# Shaping a minibinder for a YdhG-like protein

The target is a bacterial YdhG-like domain-containing protein.

Target sequence: MNKYETVEKYIASQPSKQSEILQKIRELVKAEMPDAEEAMGYGVASFRLNGKPLLYYAAFKNHIGIYPVPKADGKLADEIKKYQTGKGTMQFILDKPIPYNFIKSLVRARRDENITR

Starting minibinder: MSKYLKKVLSLLNEDEKEEFLIMLGIMQVPPRMSDEASDAFFKKALKLAKEKGKSVSEAVEEIFQEFFNENQ

A model of the two together, with the target as the first chain:
Amino acid sequence: MNKYETVEKYIASQPSKQSEILQKIRELVKAEMPDAEEAMGYGVASFRLNGKPLLYYAAFKNHIGIYPVPKADGKLADEIKKYQTGKGTMQFILDKPIPYNFIKSLVRARRDENITR
Amino acid sequence: MSKYLKKVLSLLNEDEKEEFLIMLGIMQVPPRMSDEASDAFFKKALKLAKEKGKSVSEAVEEIFQEFFNENQ
Repeated sequence: MNKYETVEKYIASQPSKQSEILQKIRELVKAEMPDAEEAMGYGVASFRLNGKPLLYYAAFKNHIGIYPVPKADGKLADEIKKYQTGKGTMQFILDKPIPYNFIKSLVRARRDENITR
Repeated sequence: MSKYLKKVLSLLNEDEKEEFLIMLGIMQVPPRMSDEASDAFFKKALKLAKEKGKSVSEAVEEIFQEFFNENQ
């Protein structure tokens, strides 16, 4: 199994475009949640908050994956449907602009879930 | 949604469901594939759990680890 000791090494090992996107996601999570702890999980990058998973994010050949899908209603749920490809999976195609403001909303929703659980 | 996925999820507590769905996403295991292919995967997980006396989440982790080792 390929083993990256740190999220930094994982991101640096990715192709240039994927690496840039993962770094931006990493930075937006750090800015929103300074207390979140980053770690490798299931072979990809992750953050935990208060001992619970916040999100996993990964690079693939043609997309970035973000897991899990937060519980949502209303406008956020409608936006999630644009990117959701599975019950716990969102995918962001590299050929299209990456919606960082939407990803920030996902991170905030995950934080809110972790607080209420 | 696959009927076997629904069955697997019904056997898991909330934390197990979350971890399970994260693993599925990283493996890129359908729900994108046909319902037949998705059912076959989750049917395998249920069978493995029963045969080995393991929880469903342990069985999925075994399948994930096998998949990861083959595909790097």

Every structure and binding effect described here is computed rather than measured.

## Step 1: M23→L + V29→D

The predicted outcome of M23→L + V29→D is improved binding over the starting design. On the binder's second helix, V29 has no steady partner, whereas D29 nestles against target F60 and hydrogen-bonds to target H63, Y67 and Q91. Binder L23 rests on target Y42, as methionine did. The new polar network is the likelier cause, though the substitutions are not separated. Both carry forward as the baseline.

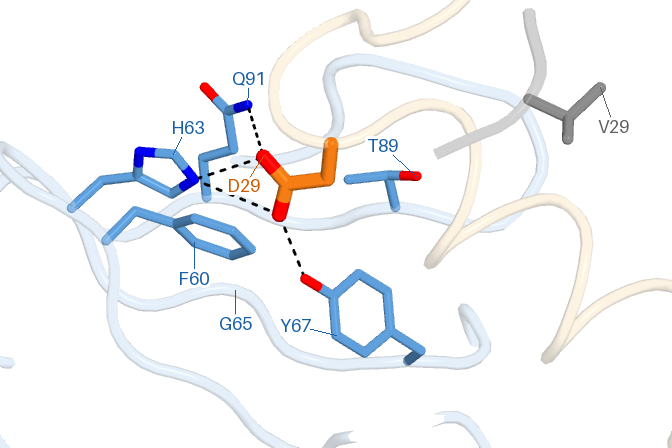
V29→D near target F60, H63, Y67 and Q91 (blue), with the old side chain (gray) overlaid on the pose of the new (orange). These views use one predicted model apiece and draw its polar contacts as dashes; the text counts only contacts that most of the models share.

## Step 2: I22→V + P30→M

The modeled effect of I22→V + P30→M on binding is an improvement. The smaller valine, on helix 2, keeps target Y42, Y56 and P68 as neighbors and trades P53 for Y67. In the binder's loop, M30 only grazes target F60, which proline lay against. Valine may fit its ring-lined site more comfortably. Both substitutions join the baseline.

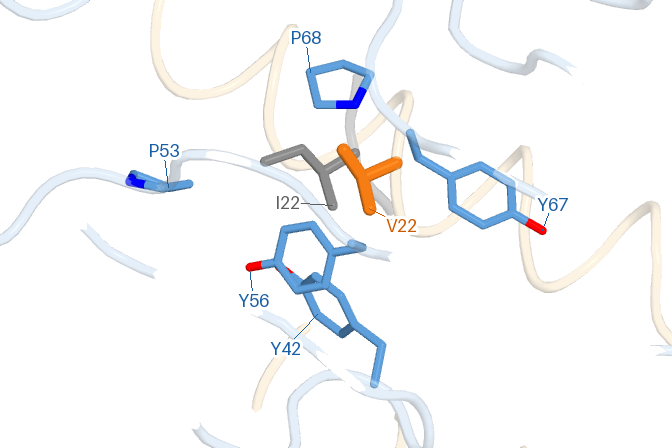
I22→V among target Y42, P53, Y56, Y67 and P68.

## Step 3: V22→F + Q65→M

Placed in the baseline, V22→F + Q65→M seems unfavorable to predicted binding. Phenylalanine leaves target Y42 and Y67 for P53 and R110, and binder E18 loses its salt bridge to target R110. On helix 4, position 65 moves from target M1 and N2 to Y42. The ring may be too large for valine's niche. The baseline stands.

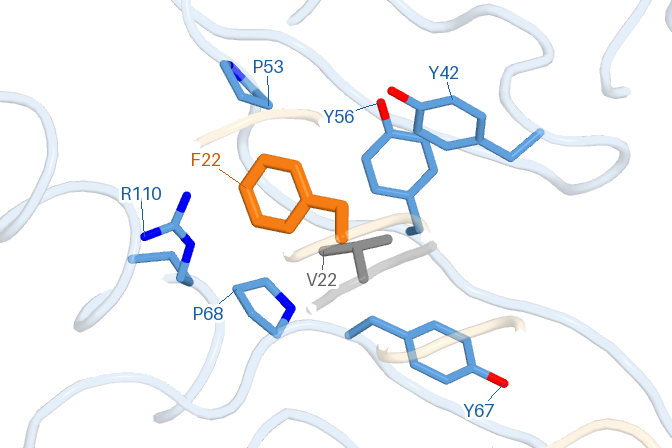
V22→F with target Y42, P53, Y56, Y67, P68 and R110.

## Step 4: D15→N + L21→Y

Here the model tests D15→N + L21→Y, which appears to enhance binding. Binder position 15 gives up a glancing contact with target R117, while tyrosine leans on target K87, as leucine did. An aromatic face may suit lysine's long, charged side chain, but the contacts show no clear cause. Both substitutions are kept.

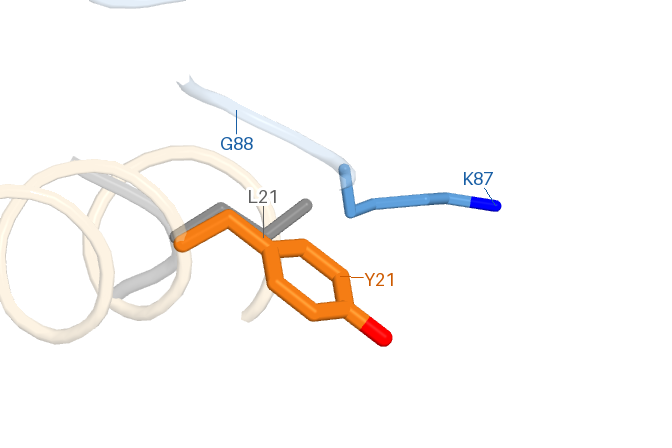
L21→Y beside target K87 and G88.

## Step 5: F64→S + Q65→D

For F64→S + Q65→D, the computed outcome is better engagement of the target. Serine still touches target Y42, and aspartate just brushes target M1 and N2. Binder E19 and F68 now settle against target Y42, and binder I26 against target Y56, so removing a bulky ring may let its neighbors seat better. The pair enters the baseline.

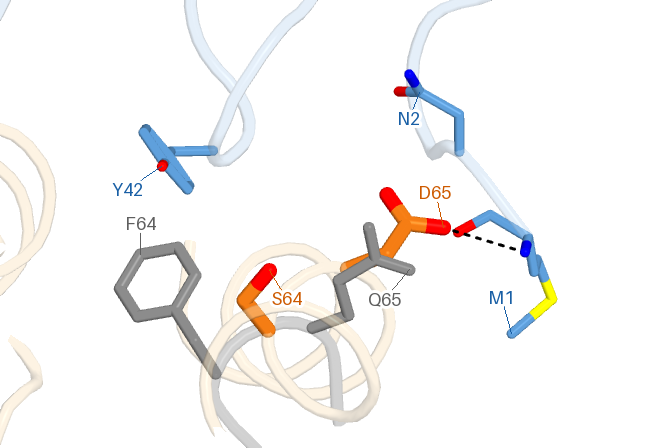
F64→S + Q65→D near target M1, N2 and Y42.

## Step 6: F68→Y + Q72→R

Against the baseline, the effect of F68→Y + Q72→R is a large reduction in predicted binding. Tyrosine keeps phenylalanine's contact with target Y42. At the binder's tail, arginine forfeits glutamine's hydrogen bond to the backbone of target G43 and lands beside target K3, which also loses its contacts with binder N69. Repulsion between positive charges plausibly contributes. Neither substitution stays.

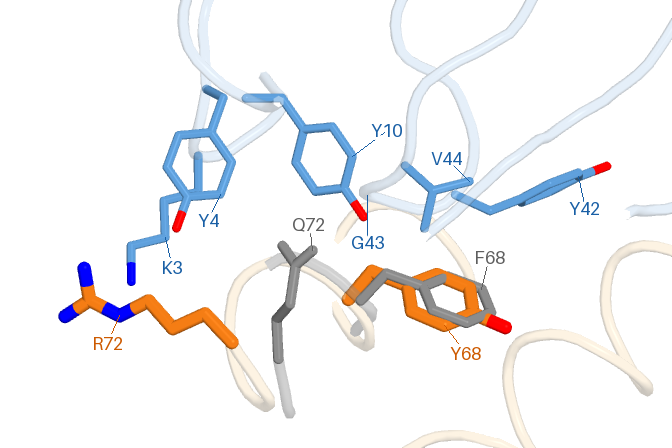
F68→Y + Q72→R with target K3, Y42 and G43.

## Step 7: V22→W + D29→S

V22→W + D29→S looks strongly unfavorable to modeled binding. Like phenylalanine before it, tryptophan loses valine's contacts with target Y42 and Y67. Serine keeps aspartate's hydrogen bond to target Y67 but not those to H63 and Q91. Excess bulk at one position and short reach at the other could both matter. The pair is dropped.

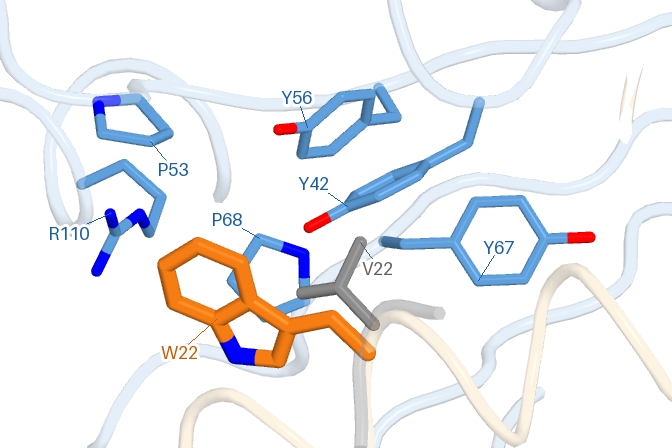
V22→W among target Y42, P53, Y56, Y67 and P68.

## Step 8: V60→L + F68→Y

This step models V60→L + F68→Y, and it appears to impair binding. Binder position 60 has no steady target contact in either form. Tyrosine again takes phenylalanine's place against target Y42, while binder E61 loses its hold on that ring. Both designs with Y68 disturb E61, hinting that the added hydroxyl fits poorly. The baseline is unchanged.

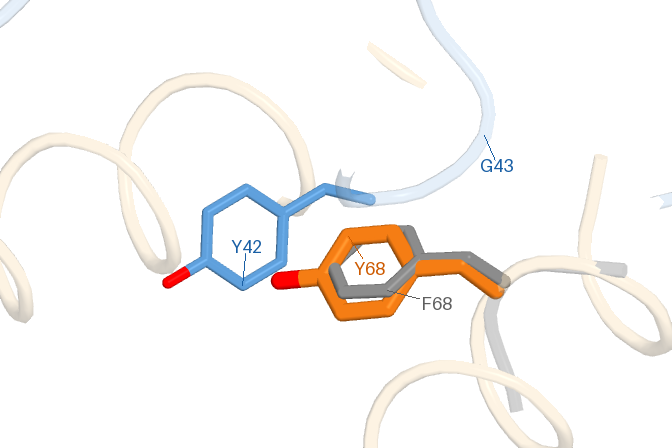
F68→Y beside target Y42 and G43.

## Step 9: D29→N + E61→Y

The predicted outcome of D29→N + E61→Y is a large loss of binding. Asparagine, similar to aspartate in shape but uncharged, keeps the hydrogen bonds to target H63 and Q91 and loses Y67. Tyrosine only skims target Y42, to which glutamate was hydrogen-bonded. Either loss could be responsible, and neither substitution is kept.

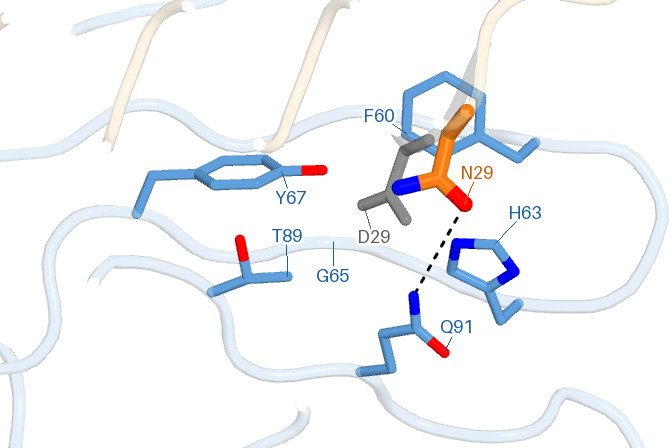
D29→N with target F60, H63, Y67 and Q91.

## Step 10: E19→D + I26→Y

The effect of E19→D + I26→Y on computed binding is a steep reduction. The shorter aspartate loses glutamate's hydrogen bonds to target Y42 and Y56. Tyrosine trades isoleucine's contact with target Y56 for F60, and binder E61 comes away from target Y42. A big ring in the middle of the interface may unsettle its neighbors. Both are discarded.

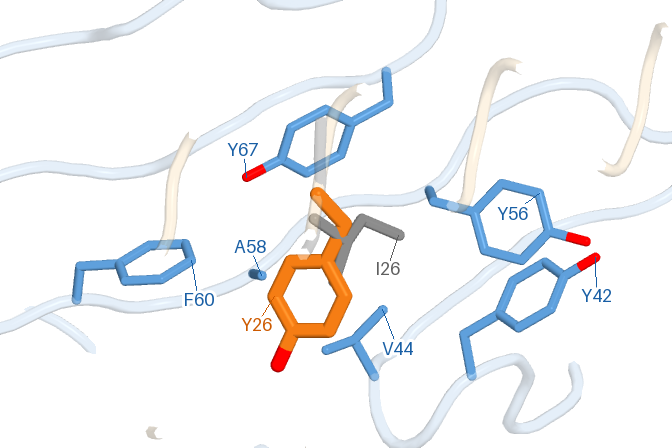
I26→Y among target Y42, V44, Y56, F60 and Y67.

## Step 11: E18→Q + E19→R

In the baseline, E18→Q + E19→R seems to make little difference to predicted binding. Yet position 18 loses its salt bridges to target R110 and R117, and position 19 its hydrogen bonds to target Y42 and Y56. These bonds may be worth little, or relief of the repulsion between binder E18 and target E113 may compensate. This also points toward I26→Y as the costlier change in step 10. The baseline keeps its glutamates.

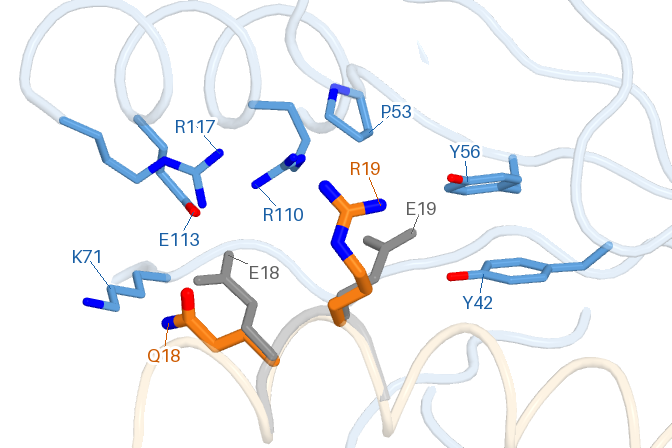
E18→Q + E19→R near target Y42, Y56, R110, E113 and R117.

## Step 12: F42→L + F68→E

Modeled next is F42→L + F68→E, which appears to impair binding severely. Binder position 42, on helix 3, makes no steady target contact, so any effect is probably indirect. Glutamate still touches target Y42 and adds a hydrogen bond to the backbone of target G43, but binder E19 and S64 no longer lie against Y42. A charged group may be a poor stand-in for a ring here. The baseline holds.

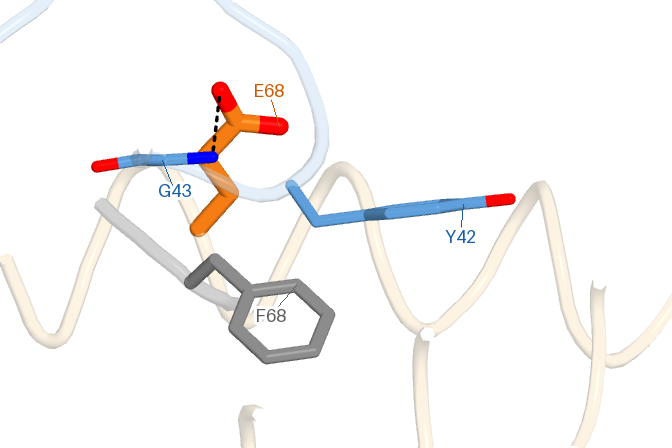
F68→E beside target Y42 and G43.

## Step 13: E18→K + D65→F

For E18→K + D65→F, the expected outcome is weaker binding. Lysine exchanges glutamate's salt bridges to target R110 and R117 for one to E113, and sits near R117's like charge. Phenylalanine makes fuller contact with target M1 and N2 than aspartate did. Reversing the charge may cost more than removing it, though the ring could share the blame. Neither carries forward.

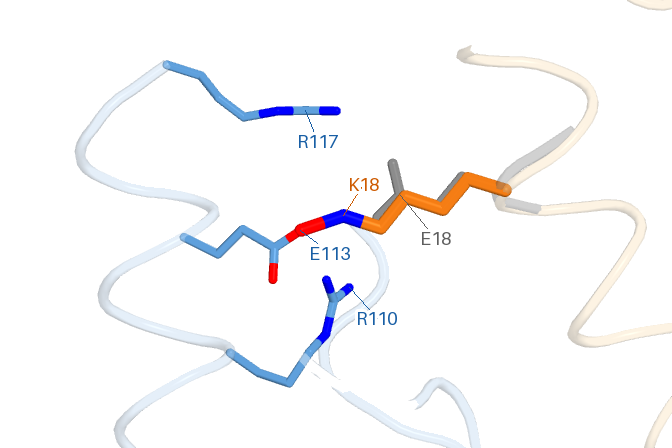
E18→K with target R110, E113 and R117.

## Step 14: D29→V + D65→Q

The modeled effect of D29→V + D65→Q, both returns to starting residues, is a large drop in binding. Valine touches target F60 and H63, but its side chain cannot form aspartate's hydrogen bonds. Position 65 loses only faint contact with target M1 and N2, making position 29 the likelier cause. Both aspartates stay.

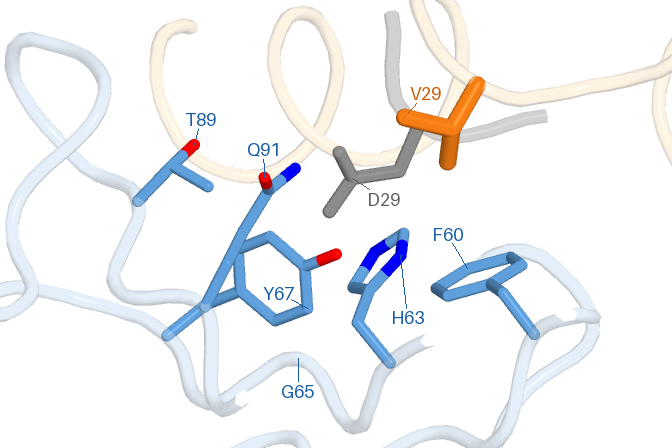
D29→V near target F60, H63, Y67 and Q91.

## Step 15: E61→L + S64→V

E61→L + S64→V appears highly unfavorable to computed binding. Leucine scarcely reaches target Y42 and lacks glutamate's hydrogen bond, while valine touches that ring as serine did. Together with step 9, this suggests binder E61 is valuable, although neither step changes it alone. The pair is set aside.

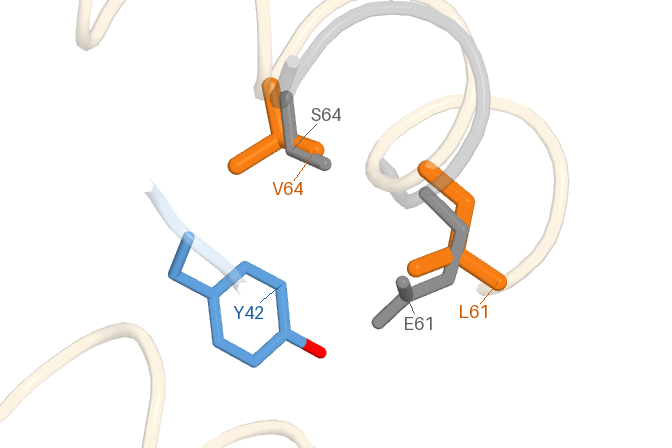
E61→L + S64→V beside target Y42.

## Step 16: I26→R + D65→L

When I26→R + D65→L is modeled, it appears to weaken binding greatly. Arginine keeps target V44 and Y67 as neighbors and hydrogen-bonds to the backbone of target Y42, but loses isoleucine's snug fit against Y42 and Y56. Leucine gives up aspartate's light touch on target M1 and N2. Placing a long, charged side chain among these rings is probably costly. The baseline remains.

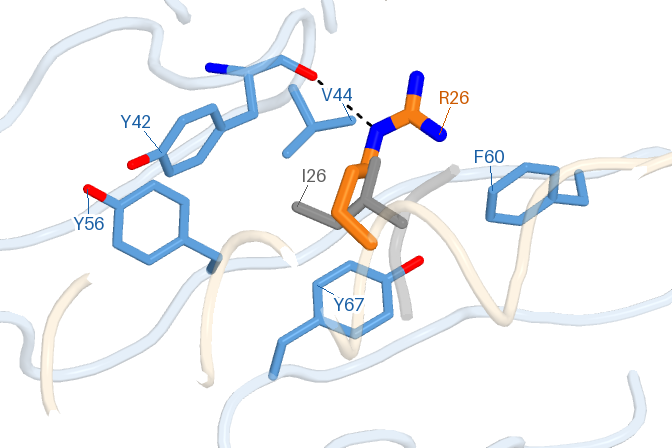
I26→R among target Y42, V44, Y56 and Y67.

## Step 17: D29→S + F68→D

The predicted outcome of D29→S + F68→D is a large loss of binding. This time serine hydrogen-bonds to target H63 and Q91 but misses Y67, again covering only part of aspartate's network. Position 68 leaves target Y42 and merely grazes target K3. Both changes may hurt, and neither is adopted.

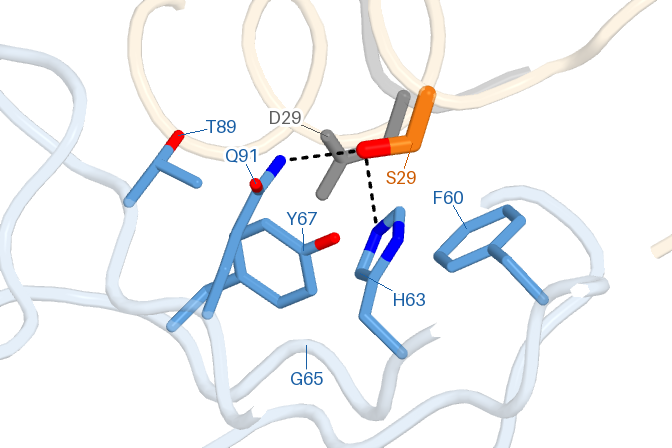
D29→S with target F60, H63, Y67 and Q91.

## The best design

The baseline from step 5 is the best overall, with far better predicted binding than the start and a confidently modeled interface. It carries D15→N + L21→Y + I22→V + M23→L + V29→D + P30→M + F64→S + Q65→D.

Final sequence: MSKYLKKVLSLLNENEKEEFYVLLGIMQDMPRMSDEASDAFFKKALKLAKEKGKSVSEAVEEISDEFFNENQ

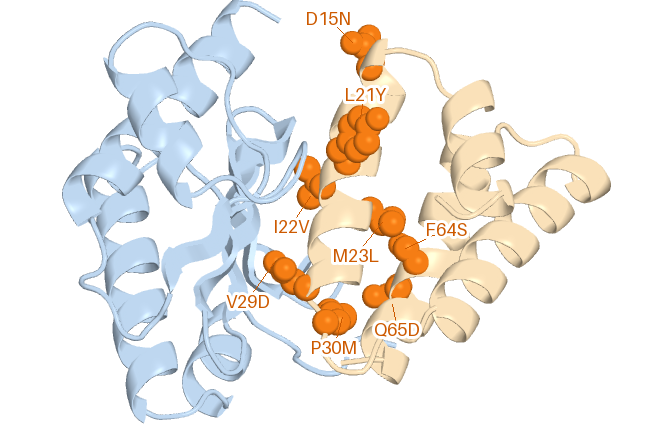
The final complex, with the target pale blue, the binder pale orange and the substituted side chains as orange spheres.

## What this target wants

Because substitutions come in pairs, preferences at single positions are inferences. On binder helix 2, the predictions favor aspartate at 29, the only residue tried there that hydrogen-bonds to target H63, Y67 and Q91 together. They favor compact, branched hydrophobic residues, V22 and I26, against target Y42, Y56 and Y67, with binder L23 alongside and binder Y21 on target K87.

On helix 4, they favor surrounding target Y42 with a hydrogen-bonding glutamate at 61, a small serine at 64 and phenylalanine at 68. The binder's neutral amides, N69 and Q72, hydrogen-bond to the target's backbone. Binder E18 and E19 look more negotiable than their contacts suggest.

The predictions argue against large rings at 22 or 26, arginine at 26, hydrophobic replacements at 61, a hydroxyl or acid at 68, and positive charge beside target K3 or R117.